Side-chain recognition between a minibinder and a Clostridium YCII-related protein

The target was a YCII-related domain-containing protein from Clostridium, possibly a single domain of it: MKYFIIEGKLNSSVEIDESIMNEHIAHSQKAIEKGVTLISGLKEDMSGGILIMKANSFEDVEAYLNSDPLKIAGSQEYRIMEFTPHYTHPQTNEWFDR

The starting design was a helical minibinder of 85 residues: MTREERLVRRIIEIGRRAEEGERAYLSDSESIRIFEELEELGISRKAVRALARRLYGEEAAKAANRALYALAQQQAHLEQRERQQ

The site combined hydrophobic side chains with polar and acidic loops. From the binder's fourth helix, Tyr69 reached among target Leu10, Ile16, Met21, Leu42, Gly48 and Leu70. Earlier residues of that helix met the target loop around Ser12, and later ones met a target helix bearing Met21, His24 and Ile25. Target Met46, in another loop, lay against binder Ile14, Ala24, Leu26, Arg66 and Ala70, while arginines of the binder's third helix paired with target Glu15 and Glu18. All structures, and every gain, loss or lack of change described here, were computed rather than measured.

The first variant combined K62E and Y69L, and predicted binding was greatly reduced. Binder Lys62 had rested against target Ser12 and Ser13, while Tyr69 had supplemented its hydrophobic contacts with hydrogen bonds to target Gln76 and the Gly49 backbone. Leucine is shorter and has no hydroxyl, which may explain the loss, although the charge reversal could also have contributed. The model could not place this variant reliably.

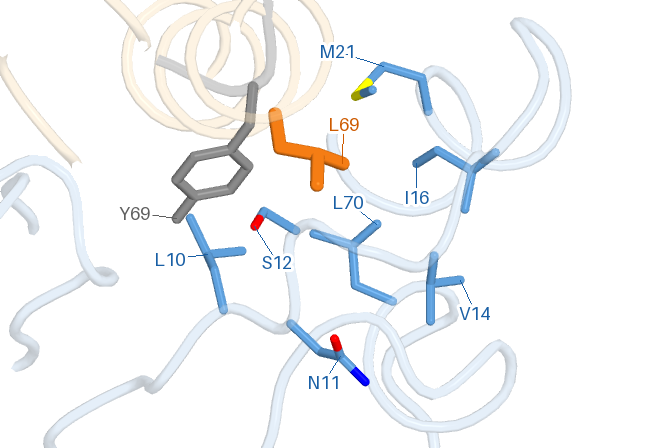
Y69L is shown near target Leu10, Ile16, Met21 and Leu70, with the old side chain gray, the new one orange and target residues blue. In every panel, a dashed line is a polar contact in that particular model; some don't hold up in repeat predictions, and the text doesn't count them.

Q80T left predicted binding essentially unchanged. Near the end of the binder's fourth helix, glutamine had only grazed target Gln29, whereas threonine formed a hydrogen bond with it. A bond at the rim of an interface competes with water and may yield little net benefit. The starting design remained the running best.

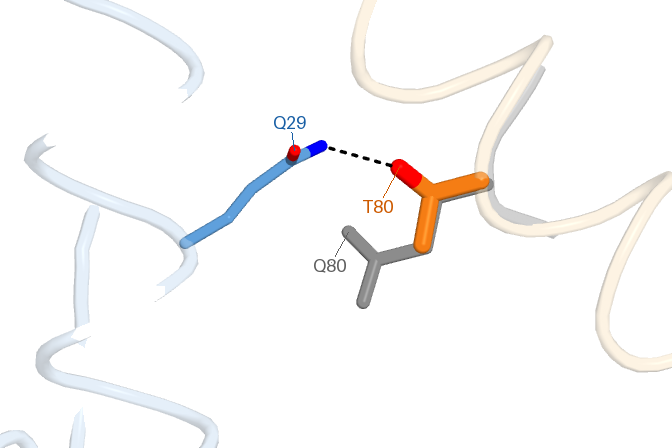
Q80T is shown beside target Gln29.

With R49M and Y69G, the design was far less likely to bind, by the model, and no dependable arrangement of the complex emerged. Arg49, in the binder's third helix, had formed a salt bridge with target Glu15 and a hydrogen bond to the Ile16 backbone, neither of which a methionine side chain can reproduce. Glycine removed the binder's aromatic ring and probably loosened its helix. Both variants lacking Tyr69 thus fared badly, suggesting an anchoring role, though neither isolated it.

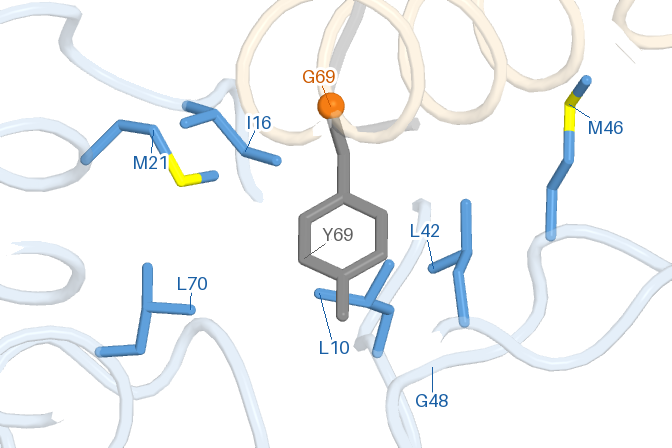
Y69G is shown among target Leu10, Ile16, Met21, Leu42 and Leu70.

A72G and Q73M together made no appreciable difference to predicted binding. In the binder's fourth helix, Ala72 and Gln73 had both lain against target Met21, and Gln73 had hydrogen-bonded to target His24. Their replacements made only glancing contacts with that target helix. Either the original contacts were dispensable or the two mutations offset each other. Neither was kept.

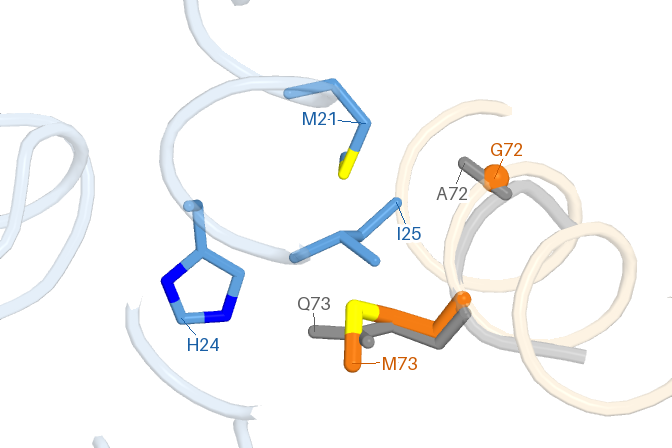
Q73M and A72G are shown opposite target Met21, His24 and Ile25.

Predicted binding was about the same after R66V. Valine, on the binder's fourth helix, preserved the contact with target Met46 and added one with Ser12, from which binder Lys62 withdrew. At this stage arginine apparently supplied little that a small hydrophobic residue could not, and the running best stayed as it was.

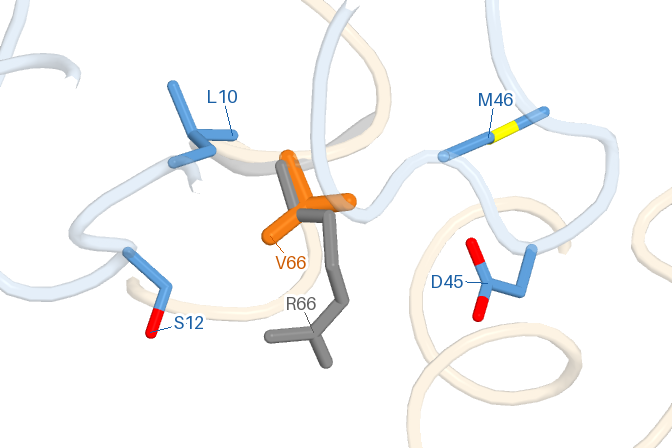
R66V is shown with target Leu10, Ser12, Asp45 and Met46.

E19A improved predicted binding. Glu19, in the binder's first helix, had made no persistent contact, and alanine merely brushed target Asp45. Elsewhere, however, binder Arg66 gained a hydrogen bond to the Asp45 backbone and a contact with target Ser47. Removing a negative charge near an acidic loop plausibly eased repulsion and let the arginine settle against it. This variant became the running best.

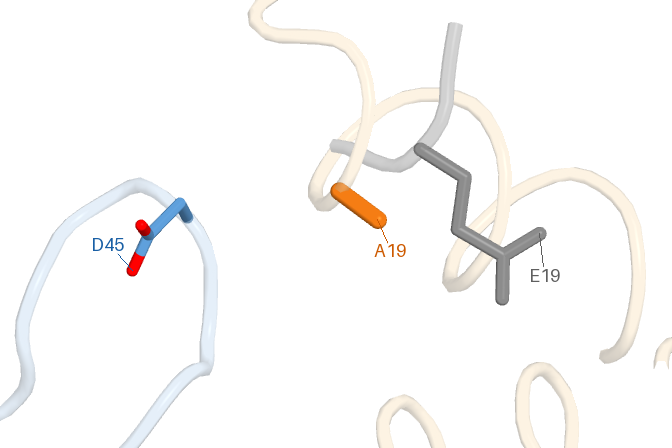
E19A is shown near target Asp45.

On that background, A24G had a neutral effect on predicted binding and was not retained. Ala24, in the loop after the binder's first helix, by now only skimmed target Met46, and glycine made no lasting contact. There was evidently little for the methyl group to contribute.

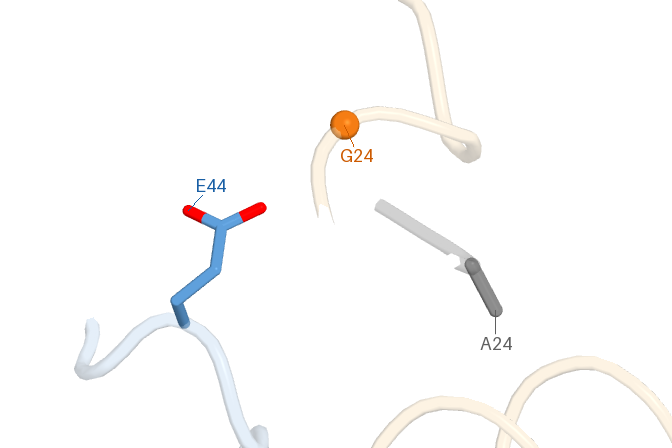
A24G is shown near target Glu44, with the old binder laid onto the new pose.

The combination of G15A, A60G and Q73E made binding more likely, by the model. Binder Glu73 kept glutamine's contact with target Met21 and its hydrogen bond to His24, for which a carboxylate may be the better partner. Binder Ala15 lightly touched target Met46 and may have steadied the first helix, while position 60, in the fourth, stayed clear of the target. Binder Arg66 gained contact with target Ser12, but hydrogen bonds from binder Asn65 to the target Val14 backbone and from binder Tyr69 to target Gln76 disappeared. No mutation could be credited alone, and all three were carried forward.

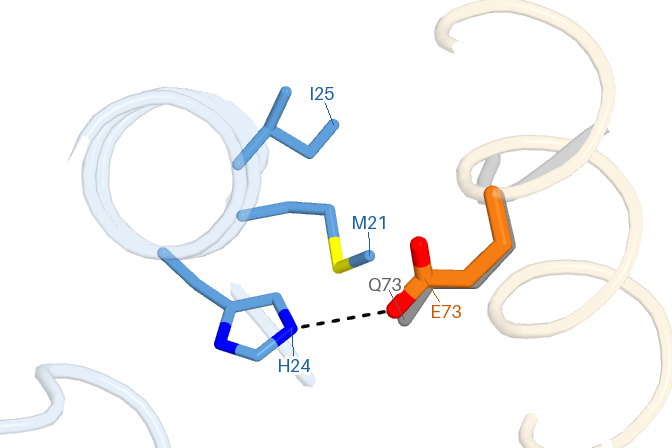
Q73E is shown with target Met21, His24 and Ile25.

A67I followed, and predicted binding was improved. On the binder's fourth helix, alanine had scarcely reached target Met46, whereas isoleucine packed against it. The larger hydrophobic group probably enclosed the methionine more fully, outweighing the loss of the contact between binder Arg66 and target Ser12. Ile67 joined the running best.

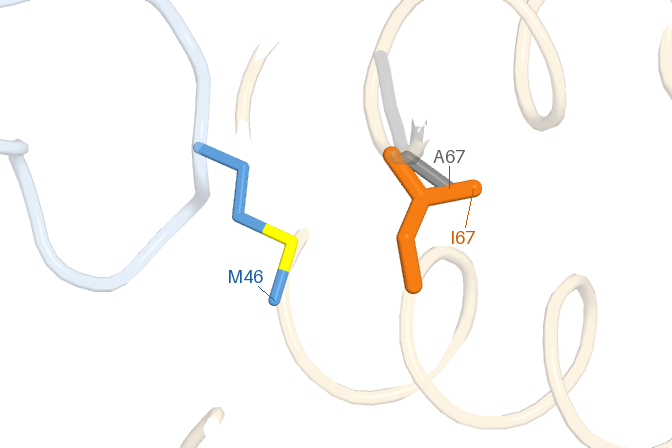
A67I is shown beside target Met46.

Pairing E20R with A72G improved predicted binding, and both were kept. The contacts did not explain why. Position 20, in the binder's first helix, had no regular partner before or after, and Gly72 exchanged alanine's packing against target Met21 for faint contacts with Met21 and Ile25. A more positive first helix might suit target Glu44 and Asp45, or glycine might let the binder sit closer to the target helix.

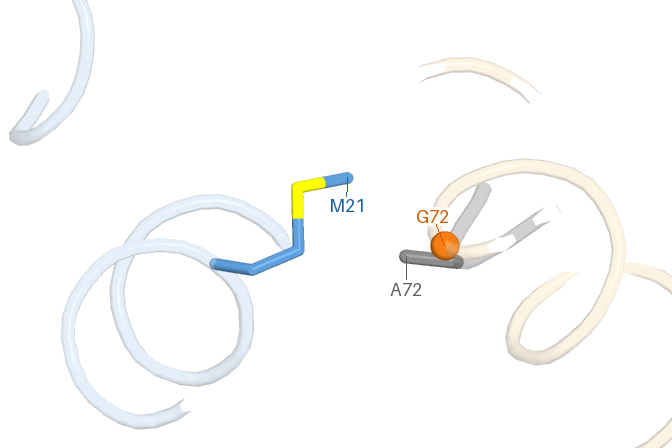
A72G is shown beside target Met21.

The variant carrying I67Q and E73K was much less likely to bind, by the model. Binder Gln67 still met target Met46, and binder Lys73 still touched target Met21 and hydrogen-bonded to His24, although binder Arg66 lost target Met46 and gained Ser12. Similar contacts concealed different chemistry: a polar amide now lay against methionine, and a positive charge faced histidine. Either could have been costly, and both were discarded.

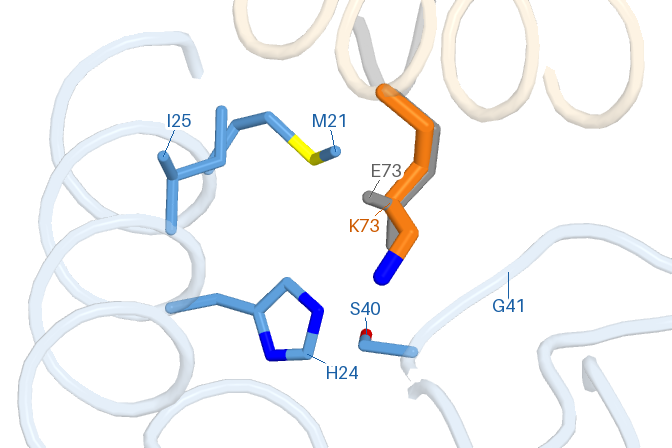
E73K is shown with target Met21, His24, Ile25, Ser40 and Gly41.

A24G with R66K reduced predicted binding. Binder residue 24 remained marginal to the interface, and Lys66 reproduced arginine's contacts with target Leu10, Met46 and the Asp45 backbone, but binder Ala70 lost its contact with target Leu42. Because A24G alone had been neutral earlier, lysine was the likelier cause. Arginine had been replaceable in the starting design, but its broad guanidinium group may have mattered once it engaged the target backbone.

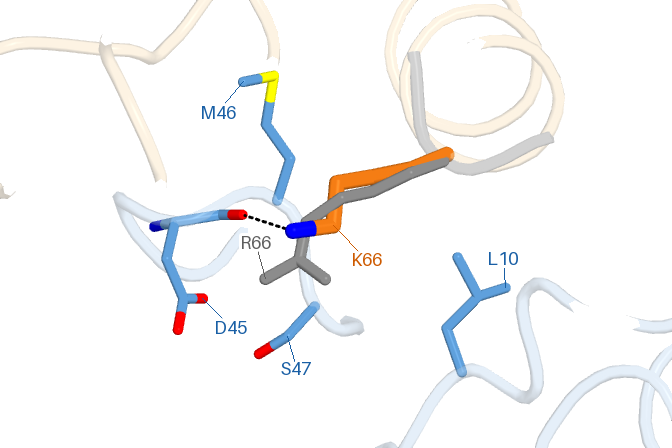
R66K is shown with target Leu10, Asp45, Met46 and Ser47.

After N65Q and G72A, predicted binding fell sharply. Asn65, in the binder's fourth helix, had hydrogen-bonded to the target Ser12 backbone and rested against Ser12 and Glu15. The longer glutamine bonded to the target Ile16 backbone instead. Binder Ala72 regained target Met21, while binder Ala70 lost target Leu42. Extra bulk at either mutated position may have nudged the helix out of its seat.

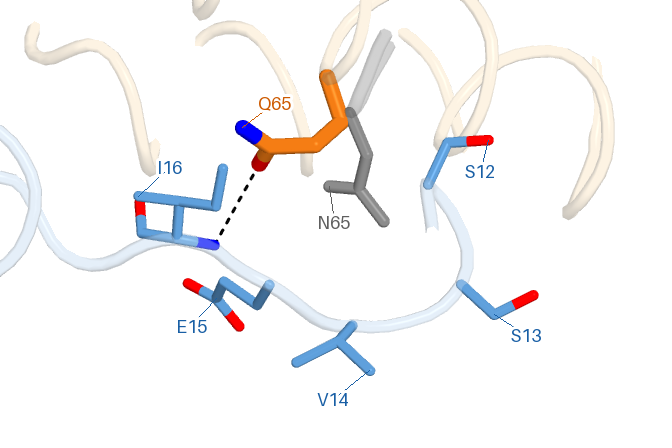
N65Q is shown along the target loop from Ser12 to Ile16.

A18L, Y25F and A70G together made binding less likely, by the model. In the binder's first helix, Leu18 added target Met46 to alanine's contact with Asp45, but binder Ile14 and Ile67 both lost Met46. Binder Gly70 retained only traces of alanine's packing against target Leu42 and Met46. Binder loop residue 25 grazed target Glu44 as before, and binder Arg45 picked up target Asp17. Crowding by leucine, a gap left by glycine, or both may have spoiled the fit around the methionine.

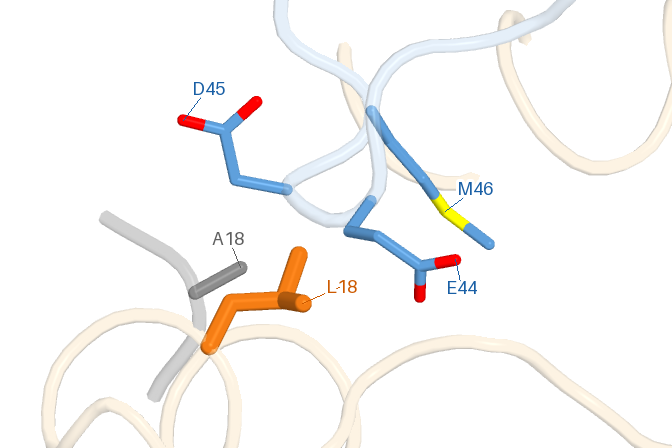
A18L is shown with target Glu44, Asp45 and Met46.

R45Y, R66H and A76Y produced a large reduction in predicted binding. On the binder's third helix, Tyr45 engaged target Asp17 and Glu18, where arginine had by then only brushed Glu18. Binder His66 bonded to the backbone of target Met46 instead of Asp45, and Tyr76, on the fourth helix, met target Gln29 instead of Ile25. Binder Tyr25 gained hydrogen bonds to the target backbone, but binder Ile14, Ala18 and Asn65 lost their packing against target Met46, Asp45 and Ser12, respectively. The new rings seem to have shifted the interface into a poorer fit.

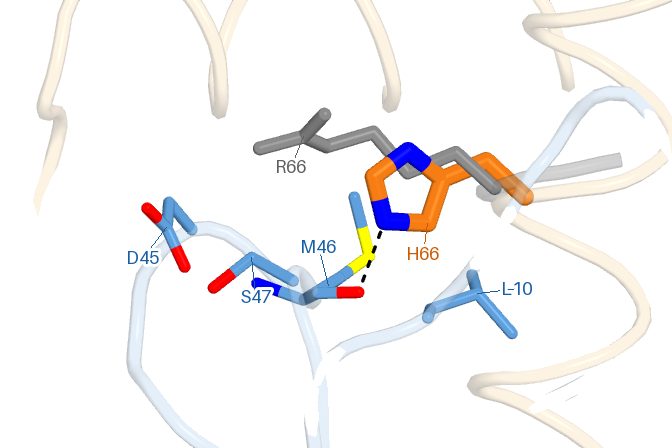
R66H is shown with target Leu10, Asp45, Met46 and Ser47.

With K62S, N65H and G72I, predicted binding was severely reduced. Binder Lys62 and Asn65 had held the target loop around Ser12, and Gly72 had lain close to target Met21 and Ile25. The variant's position was too uncertain for new contacts to be assigned. A weaker hold on the loop and a branched side chain wedged against the target helix were both plausible causes.

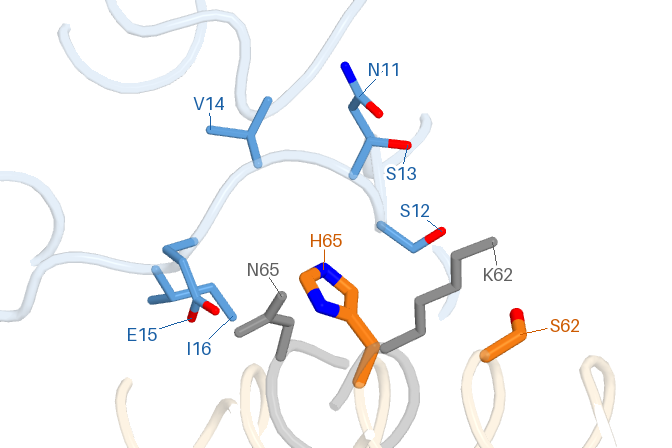
N65H and K62S are shown along target residues Asn11 to Ile16.

S29E and G72S lowered predicted binding. Position 29, in the binder's second helix, made no sustained contact in either form. Binder Ser72 pressed against target Met21 and binder Arg53 gained a salt bridge to target Glu15, but binder Ala70 again lost target Leu42. This echoed the variant containing G72A and suggested limited room at position 72, although added negative charge could also have been unfavorable against an acidic site.

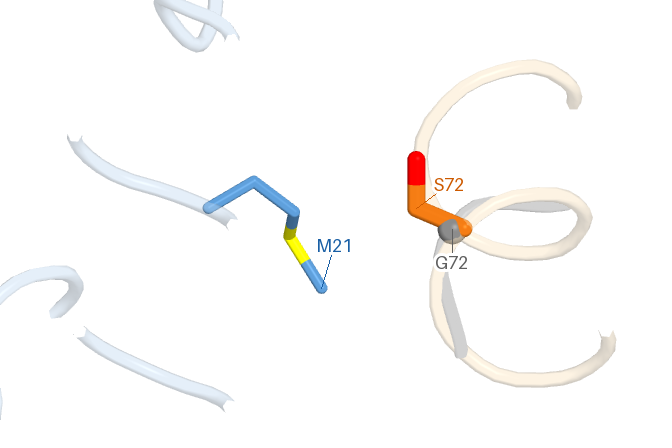
G72S is shown beside target Met21.

The best design overall carried G15A, E19A, E20R, A60G, A67I, A72G and Q73E. Its predicted binding was greatly improved over the start, and its interface was modelled with confidence.

Its sequence was: MTREERLVRRIIEIARRAARGERAYLSDSESIRIFEELEELGISRKAVRALARRLYGEEGAKAANRILYALGEQQAHLEQRERQQ

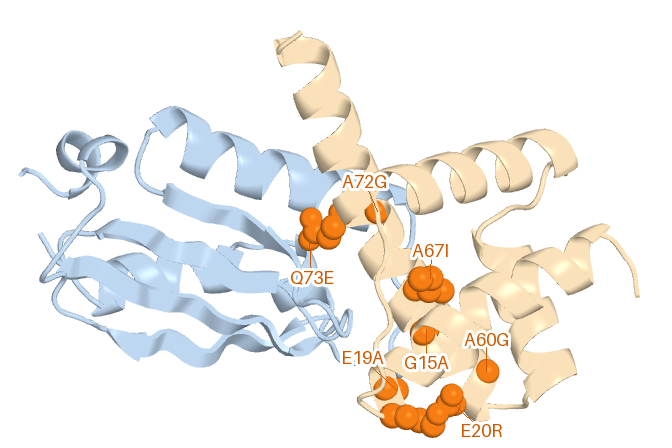
The whole final complex is shown with the target pale blue, the binder pale orange and the side chains that differ from the start as orange spheres.

Against this target, the predictions favored a binder built around two hydrophobic features. One was Tyr69, set among target Leu10, Ile16, Met21, Leu42 and Leu70 and hydrogen-bonded to the Gly49 backbone. The other was an enclosure for target Met46, formed by binder Ile14, Leu26, Arg66, Ile67 and Ala70, in which isoleucine at 67 gave a gain on its own. Around these, the favored binder had Arg49, Asn65 and Arg66 bonding to the backbone of target loops, Lys62 against target Ser12 and Ser13, and Glu73 facing target His24. It kept small residues at close approaches, with alanine at 18, 70 and 76 and glycine at 72.

The predictions disfavored glutamate at binder position 19, near target Asp45. On the less certain evidence of combined mutations, they also disfavored shrinking Tyr69, a polar residue at 67, a positive charge at 73, and added bulk at 18, 65, 72 or 76. New contacts at the rim did not compensate in the model when the central packing was disturbed.